A minibinder against a YqiA/YcfP family hydrolase from Neisseria meningitidis

Target hydrolase sequence, possibly one domain of the protein: MLSNLKTGNNILGLPEFELNGCRFLYKKGIEKTIITFSAFPPKDIAQKYNYIKDFLSSNYTFLAFLDTKYPEDDARGTYYITNELDNGYLQTIHCIIQLLSNTNQEDTYLLGSSKGGVGALLLGLTYNYPNIIINAPQAKLADYIKTRSKTILSYMLGTSKRFQDINYDYINDFLLSKIKTCDSSLI

Starting binder, 65 residues: MKRRFRKREITDDAVEDPILRKVARKMFERLSAEAKDVRMVLLESDNGTPIFNVGSNDSDILDLF

Co-folded model of the target and the binder:
């Protein structure tokens, strides 16, 4: 089953897989599962998997993810948010982890720097992963993306002028919305 | 329902796993070469919450919590 998902690429001896547009590396291990998220590459540089060398020789299960392949004309990713402004890409990552992780979420660690830190934080807050180790994530996503790639921002805002301001604010405050999860203490 | 977080400045010694500790140290060192006032901050939403490091003050990320 997993062999049907191989892209044919190998990175540092690990086979690359793809499911529903989500590219990842996988190594089965024990005890802990380490999930990494790629950072934003320089212009004209392809996305690269992060932290491979730090965990390659460990006994831990290791899953490394790239961001989306979009937009086509700047394929450096969309900050793990689909252009539909929903959790679809994060849901795919979560499903891959559920399928391949052999440890509980309490033993699963999400790691990322910069854009990868945003990915780790979004996944962890959305699906209640308790172990998040991040470095310099951006808080106001649309404001930051605007300074890095107007192409990526334009893609994420969509083509409707009517909704662009609403979508800008939604993207910009996406992390805040995940942090402000409703309290269930009123059961 | 709003999550509530407590913020506590820590060092990499708070990371019990030696491999994860080394990674956290590398994150701190790499960011410190580019920025000033880099800190490790643990954000705890419940008792026993594992380590949650944010290594930068540049993005105002801690103000969201």

The site combined hydrophobic strand residues of the target, including L111 and I133, with neighbouring helices and loops. The binder's first helix lay against target Y51, F55 and I133, and its C-terminal end against target A139, L175 and I179. All structures here were computed, and every gain, loss or tie is likewise an estimate rather than a measurement. Each variant carried mutations in the binder and was compared with the incumbent, the best design up to that point.

M1→R/K2→I/I51→L was predicted to bind much more weakly than the starting design and was discarded. Binder M1 had packed against target C182 and formed a backbone hydrogen bond with D183, whereas arginine found no steady partner. Binder L51 gained a backbone bond to target I132, but the second helix lost packing on target P137 and A139. Those losses may have outweighed the gain.

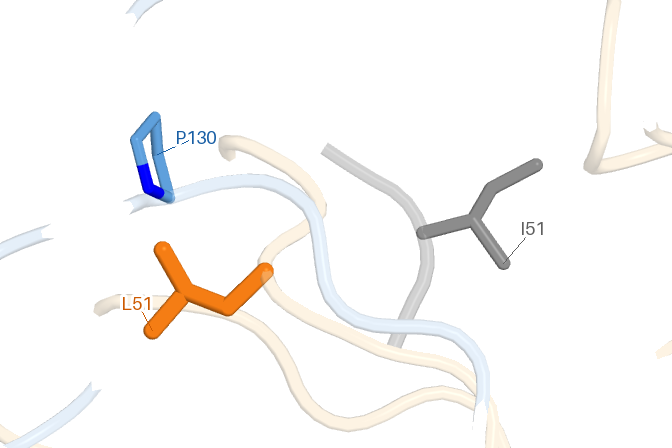
I51→L near target P130, with the old binder overlaid on the new pose and the old side chain gray, the new one orange and the target blue. Dashes in these pictures mark polar contacts in a single prediction; the text counts only contacts that most of the models share.

R3→L/I19→K weakened predicted binding and was dropped. Binder residue 3 exchanged a hydrogen bond to the backbone of target L125 for packing on K180. Binder K19 still touched target F55 but left Y60, and its charge may have suited this aromatic patch poorly.

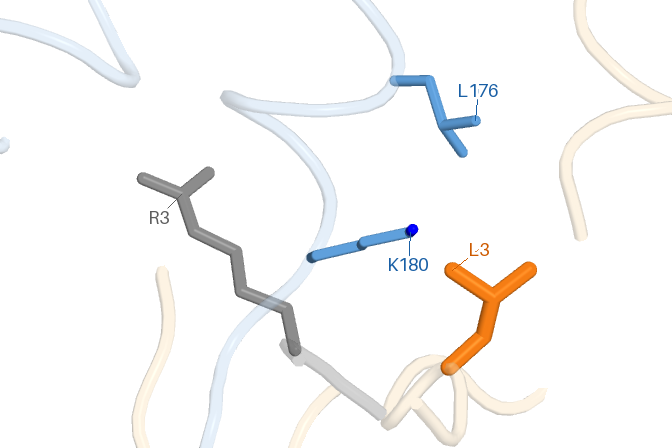
R3→L with target L176 and K180, the old binder overlaid on the new pose.

R3→N/V23→Q/M27→G was predicted to bind far more weakly and was rejected. No reliable binding arrangement emerged. Binder V23 and M27 had covered target Y51, F55 and I133 between them, so a polar side chain and a glycine probably removed hydrophobic packing. Glycine also tends to destabilize helices.

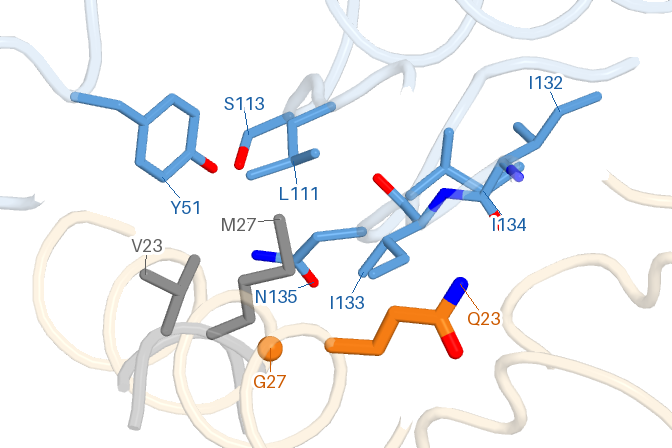
M27→G and V23→Q laid onto the earlier pose, near target Y51, L111 and I133.

K2→A/L20→V/N53→V was predicted to bind more tightly and became the incumbent. Binder V53 packed on target I134, which asparagine had only grazed, a plausible benefit of a nonpolar residue that favors strands. The smaller binder V20 kept target F55 and Y109 but gave up I133 and L111, the latter now reached by binder V23 and M27. No mutation could be credited alone.

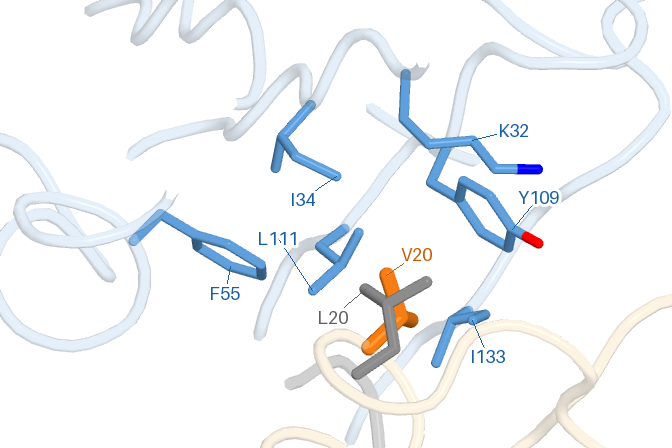
L20→V among target F55, Y109, L111 and I133.

V20→L/G48→A/F52→Y left predicted binding about the same, and the incumbent stayed. Binder L20 recovered target L111 and I133, while binder V23 lost L111. Binder Y52 kept the phenylalanine's packing on target I133 and its backbone bonds to I132 and I134. Position 20 thus appeared to accept either valine or leucine.

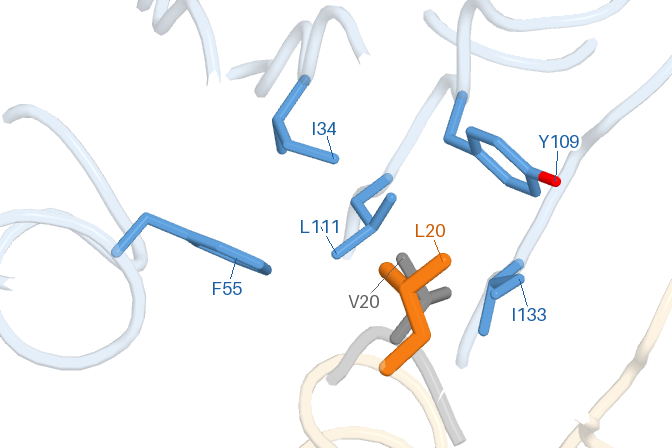
V20→L beside target F55, Y109, L111 and I133.

With V15→P/V53→T/D60→M, predicted binding became much weaker, and the variant was set aside. Binder P15 largely withdrew from target I133, and T53 brought a polar hydroxyl to the position packing on target I134. Binder M60 reached target K140 and Y144 instead of A136, and binder L31 also lost A136. Poorer hydrophobic coverage was a possible cause.

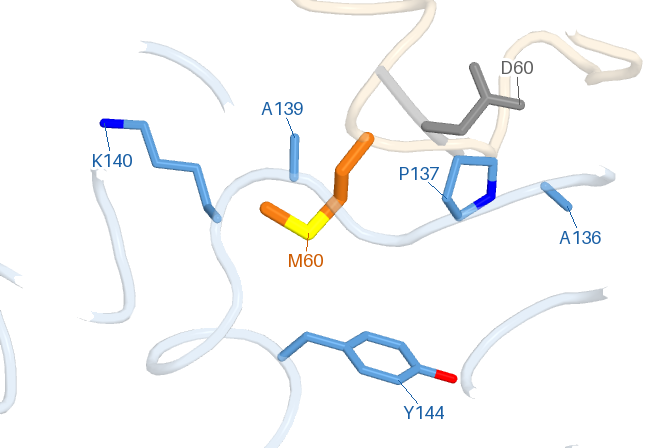
D60→M near target A136, K140 and Y144.

I19→S/F65→R was predicted to bind about as tightly as the incumbent and was not kept. Binder S19 scarcely reached target F55 and Y60, and R65 abandoned target L176 and I179. The binder shifted, and its R3 formed hydrogen bonds to the backbone of target L125, K178 and K180, perhaps offsetting the lost packing.

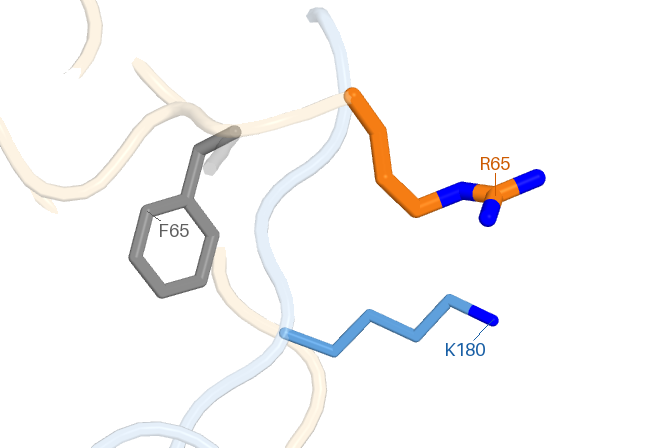
F65→R beside target K180, the old binder overlaid on the new pose.

V23→L/M27→L/R30→Y/D60→N was predicted to bind much more weakly and went no further. The complex could not be modelled with confidence, leaving no new contacts to interpret. Since binder positions 23 and 27 remained hydrophobic, shape may have mattered there, although the other mutations could equally have been responsible.

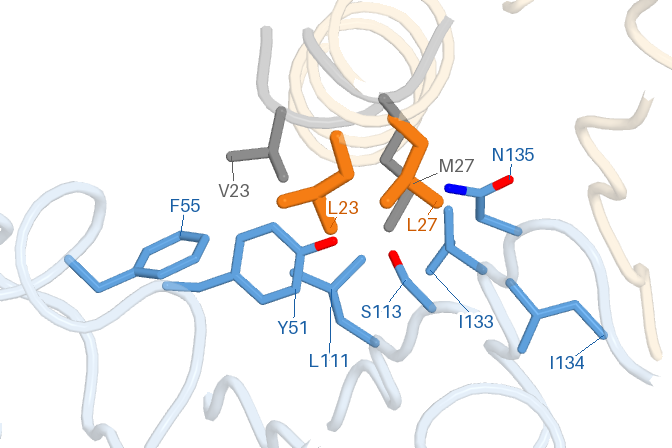
M27→L and V23→L with target Y51, F55, L111 and I133.

For D17→S/I19→F/V20→A/R30→Y, the prediction was weaker binding, so the incumbent remained. Binder S17 lost the hydrogen bond to target Y60, and the bulky F19 left target F55 for a patch including K32 and I34. In the shifted complex, binder A20 also left F55, and V23 lost target Y51, D54 and F55. The first helix seemed to have slipped from its aromatic seat.

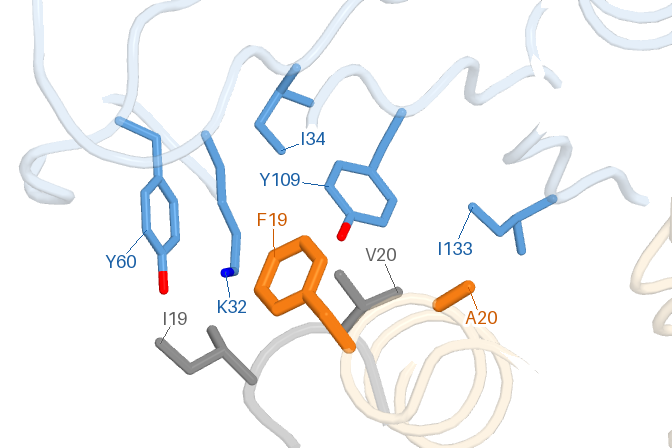
I19→F and V20→A near target K32, I34, Y60, Y109 and I133, the old binder overlaid on the new pose.

D17→I/M27→Y/V53→L was also predicted to bind more weakly and was dropped. Binder I17 packed on target Y60 but could not hydrogen-bond to its hydroxyl. Binder Y27 retained target Y51 and N135 yet missed L111 and I133, suggesting that a rigid ring could not follow methionine's flexible path. Binder L53 kept target I134 and added P137.

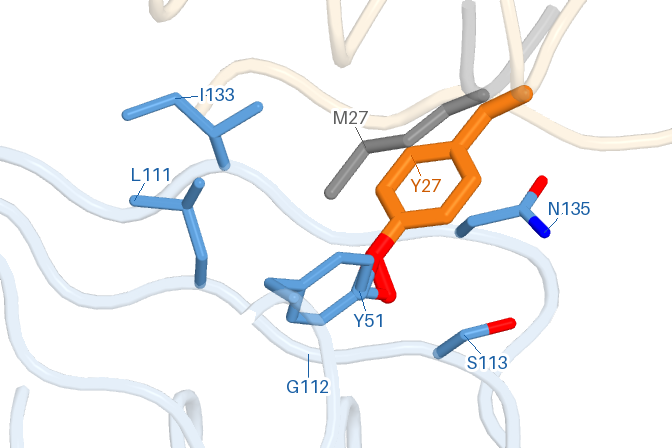
M27→Y among target Y51, L111, I133 and N135.

I19→V/I51→M/I61→V/F65→T weakened predicted binding and was rejected. Binder V19 kept the same partners, but M51 traded target I134 for I132 as the binder shifted. Binder V61 lost its packing on target A139 and I179 and its backbone bond to P137, while T65 left target L176 and I179. Smaller side chains probably left this hydrophobic surface underfilled.

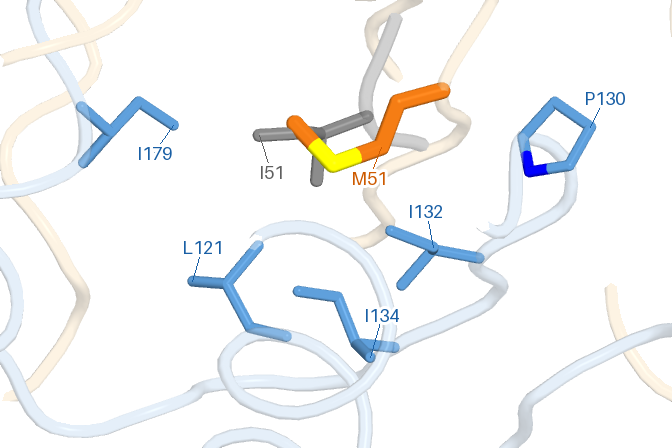
I51→M with target L121, I132 and I134.

R3→K/S59→N was predicted to bind more tightly and replaced the incumbent. Binder K3 only brushed target T181, where arginine had packed on D183, and binder N59 had no steady partner, so their own contacts did not explain the gain. Elsewhere, binder F5 gained target L176 and T181, and binder L43 gained I179, which may have helped.

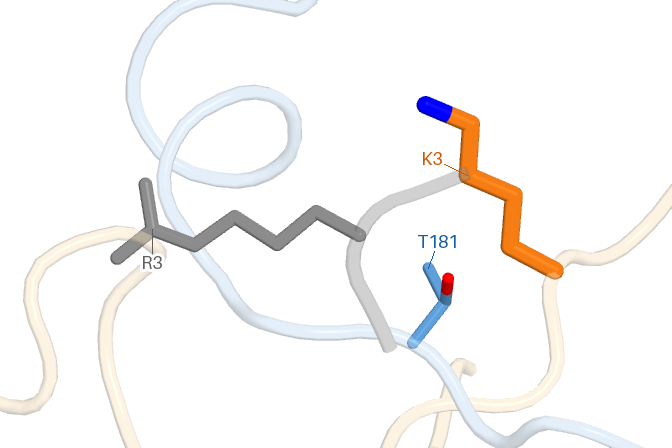
R3→K beside target T181, the old binder overlaid on the new pose.

F5→L/V54→I made little difference to predicted binding and was not retained. Binder L5 still covered target L176 and I179, though not T181. Binder I54 lost packing on target N135 but kept the backbone bonds to I134 and A136, as might be expected when one β-branched residue replaces another.

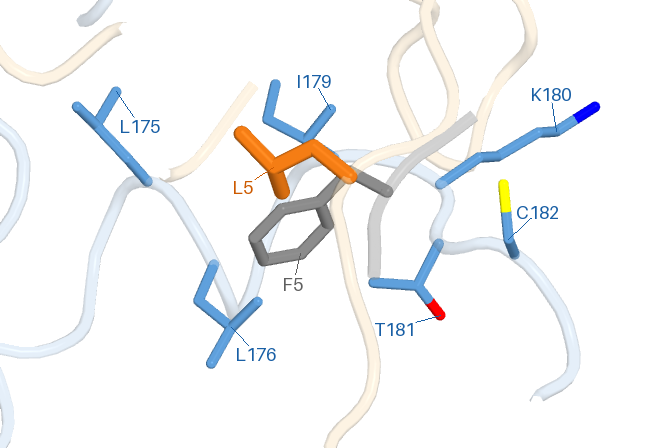
F5→L near target L176, I179 and T181.

K26→P/D46→Y was predicted to bind more weakly and was discarded. Proline removed the salt bridge from binder residue 26 to target D54 and probably strained the first helix. Binder Y46 lost the aspartate's packing and backbone bond with target K178, and the binder shifted.

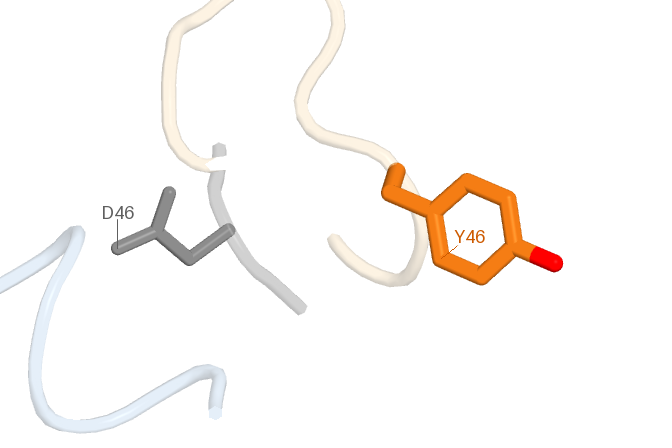
D46→Y, the old binder overlaid on the new pose, with no target residue near enough to show.

A14→D/P50→L/F52→Y/N57→E was predicted to bind more tightly and became the incumbent. Binder P50 had only skimmed target P130 and I132, whereas L50 formed backbone hydrogen bonds with both. Leucine has the backbone NH that proline lacks, so longer strand pairing was a likely, though not isolated, explanation. Binder Y52 preserved the earlier contacts, and D14 and E57 had no steady partners. Binder D17 also formed a salt bridge with target K32.

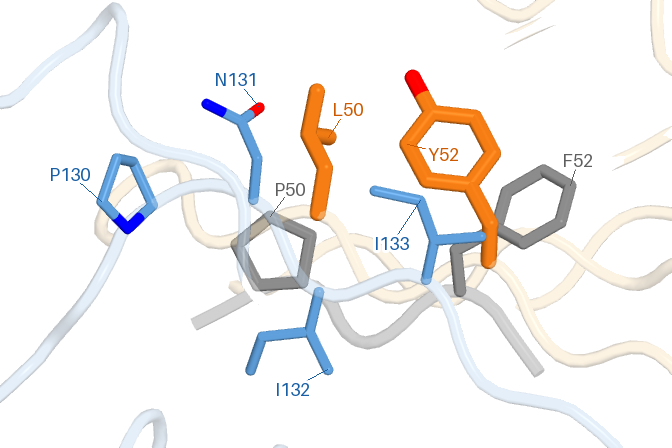
F52→Y and P50→L alongside target P130, N131, I132 and I133.

That variant was the best overall and was predicted to bind much more tightly than the starting design, with a confidently modelled interface. It carried K2→A/R3→K/A14→D/L20→V/P50→L/F52→Y/N53→V/N57→E/S59→N.

Final binder sequence: MAKRFRKREITDDDVEDPIVRKVARKMFERLSAEAKDVRMVLLESDNGTLIYVVGSEDNDILDLF

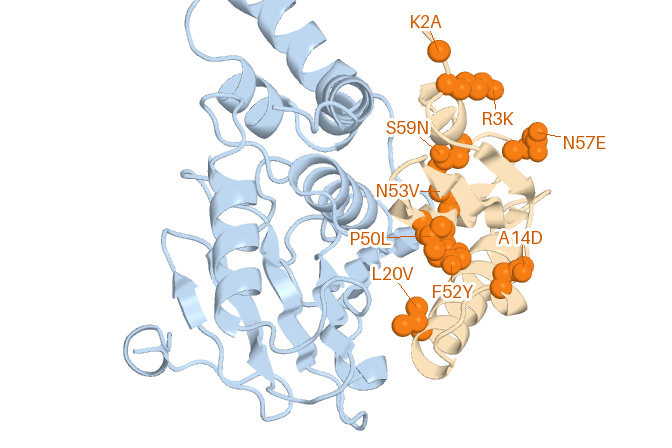
The whole final complex, with the target pale blue, the binder pale orange and side chains that differ from the start as orange spheres.

The predictions favored a binder strand at positions 50 to 54 paired with the target backbone from P130 to A136, with a free NH at 50, isoleucine at 51, an aromatic ring at 52 and valine at 53. On the first helix, they favored valine or leucine at 20, valine at 23 and flexible methionine at 27, covering target Y51, F55, L111 and I133. Binder D17 and K26 supplied charges complementary to target K32 and D54, while hydrophobic binder I61 and L64 covered the surface around target A139 and I179. Binder I19 and F65 added packing but could be replaced together without a clear predicted cost.

The changes to avoid, judged only from combined mutations, were glycine or proline in the first helix, lost or reshaped packing at binder positions 23 and 27, a polar residue at 53, a smaller one at 61, and removal of the aspartates at 17 and 60.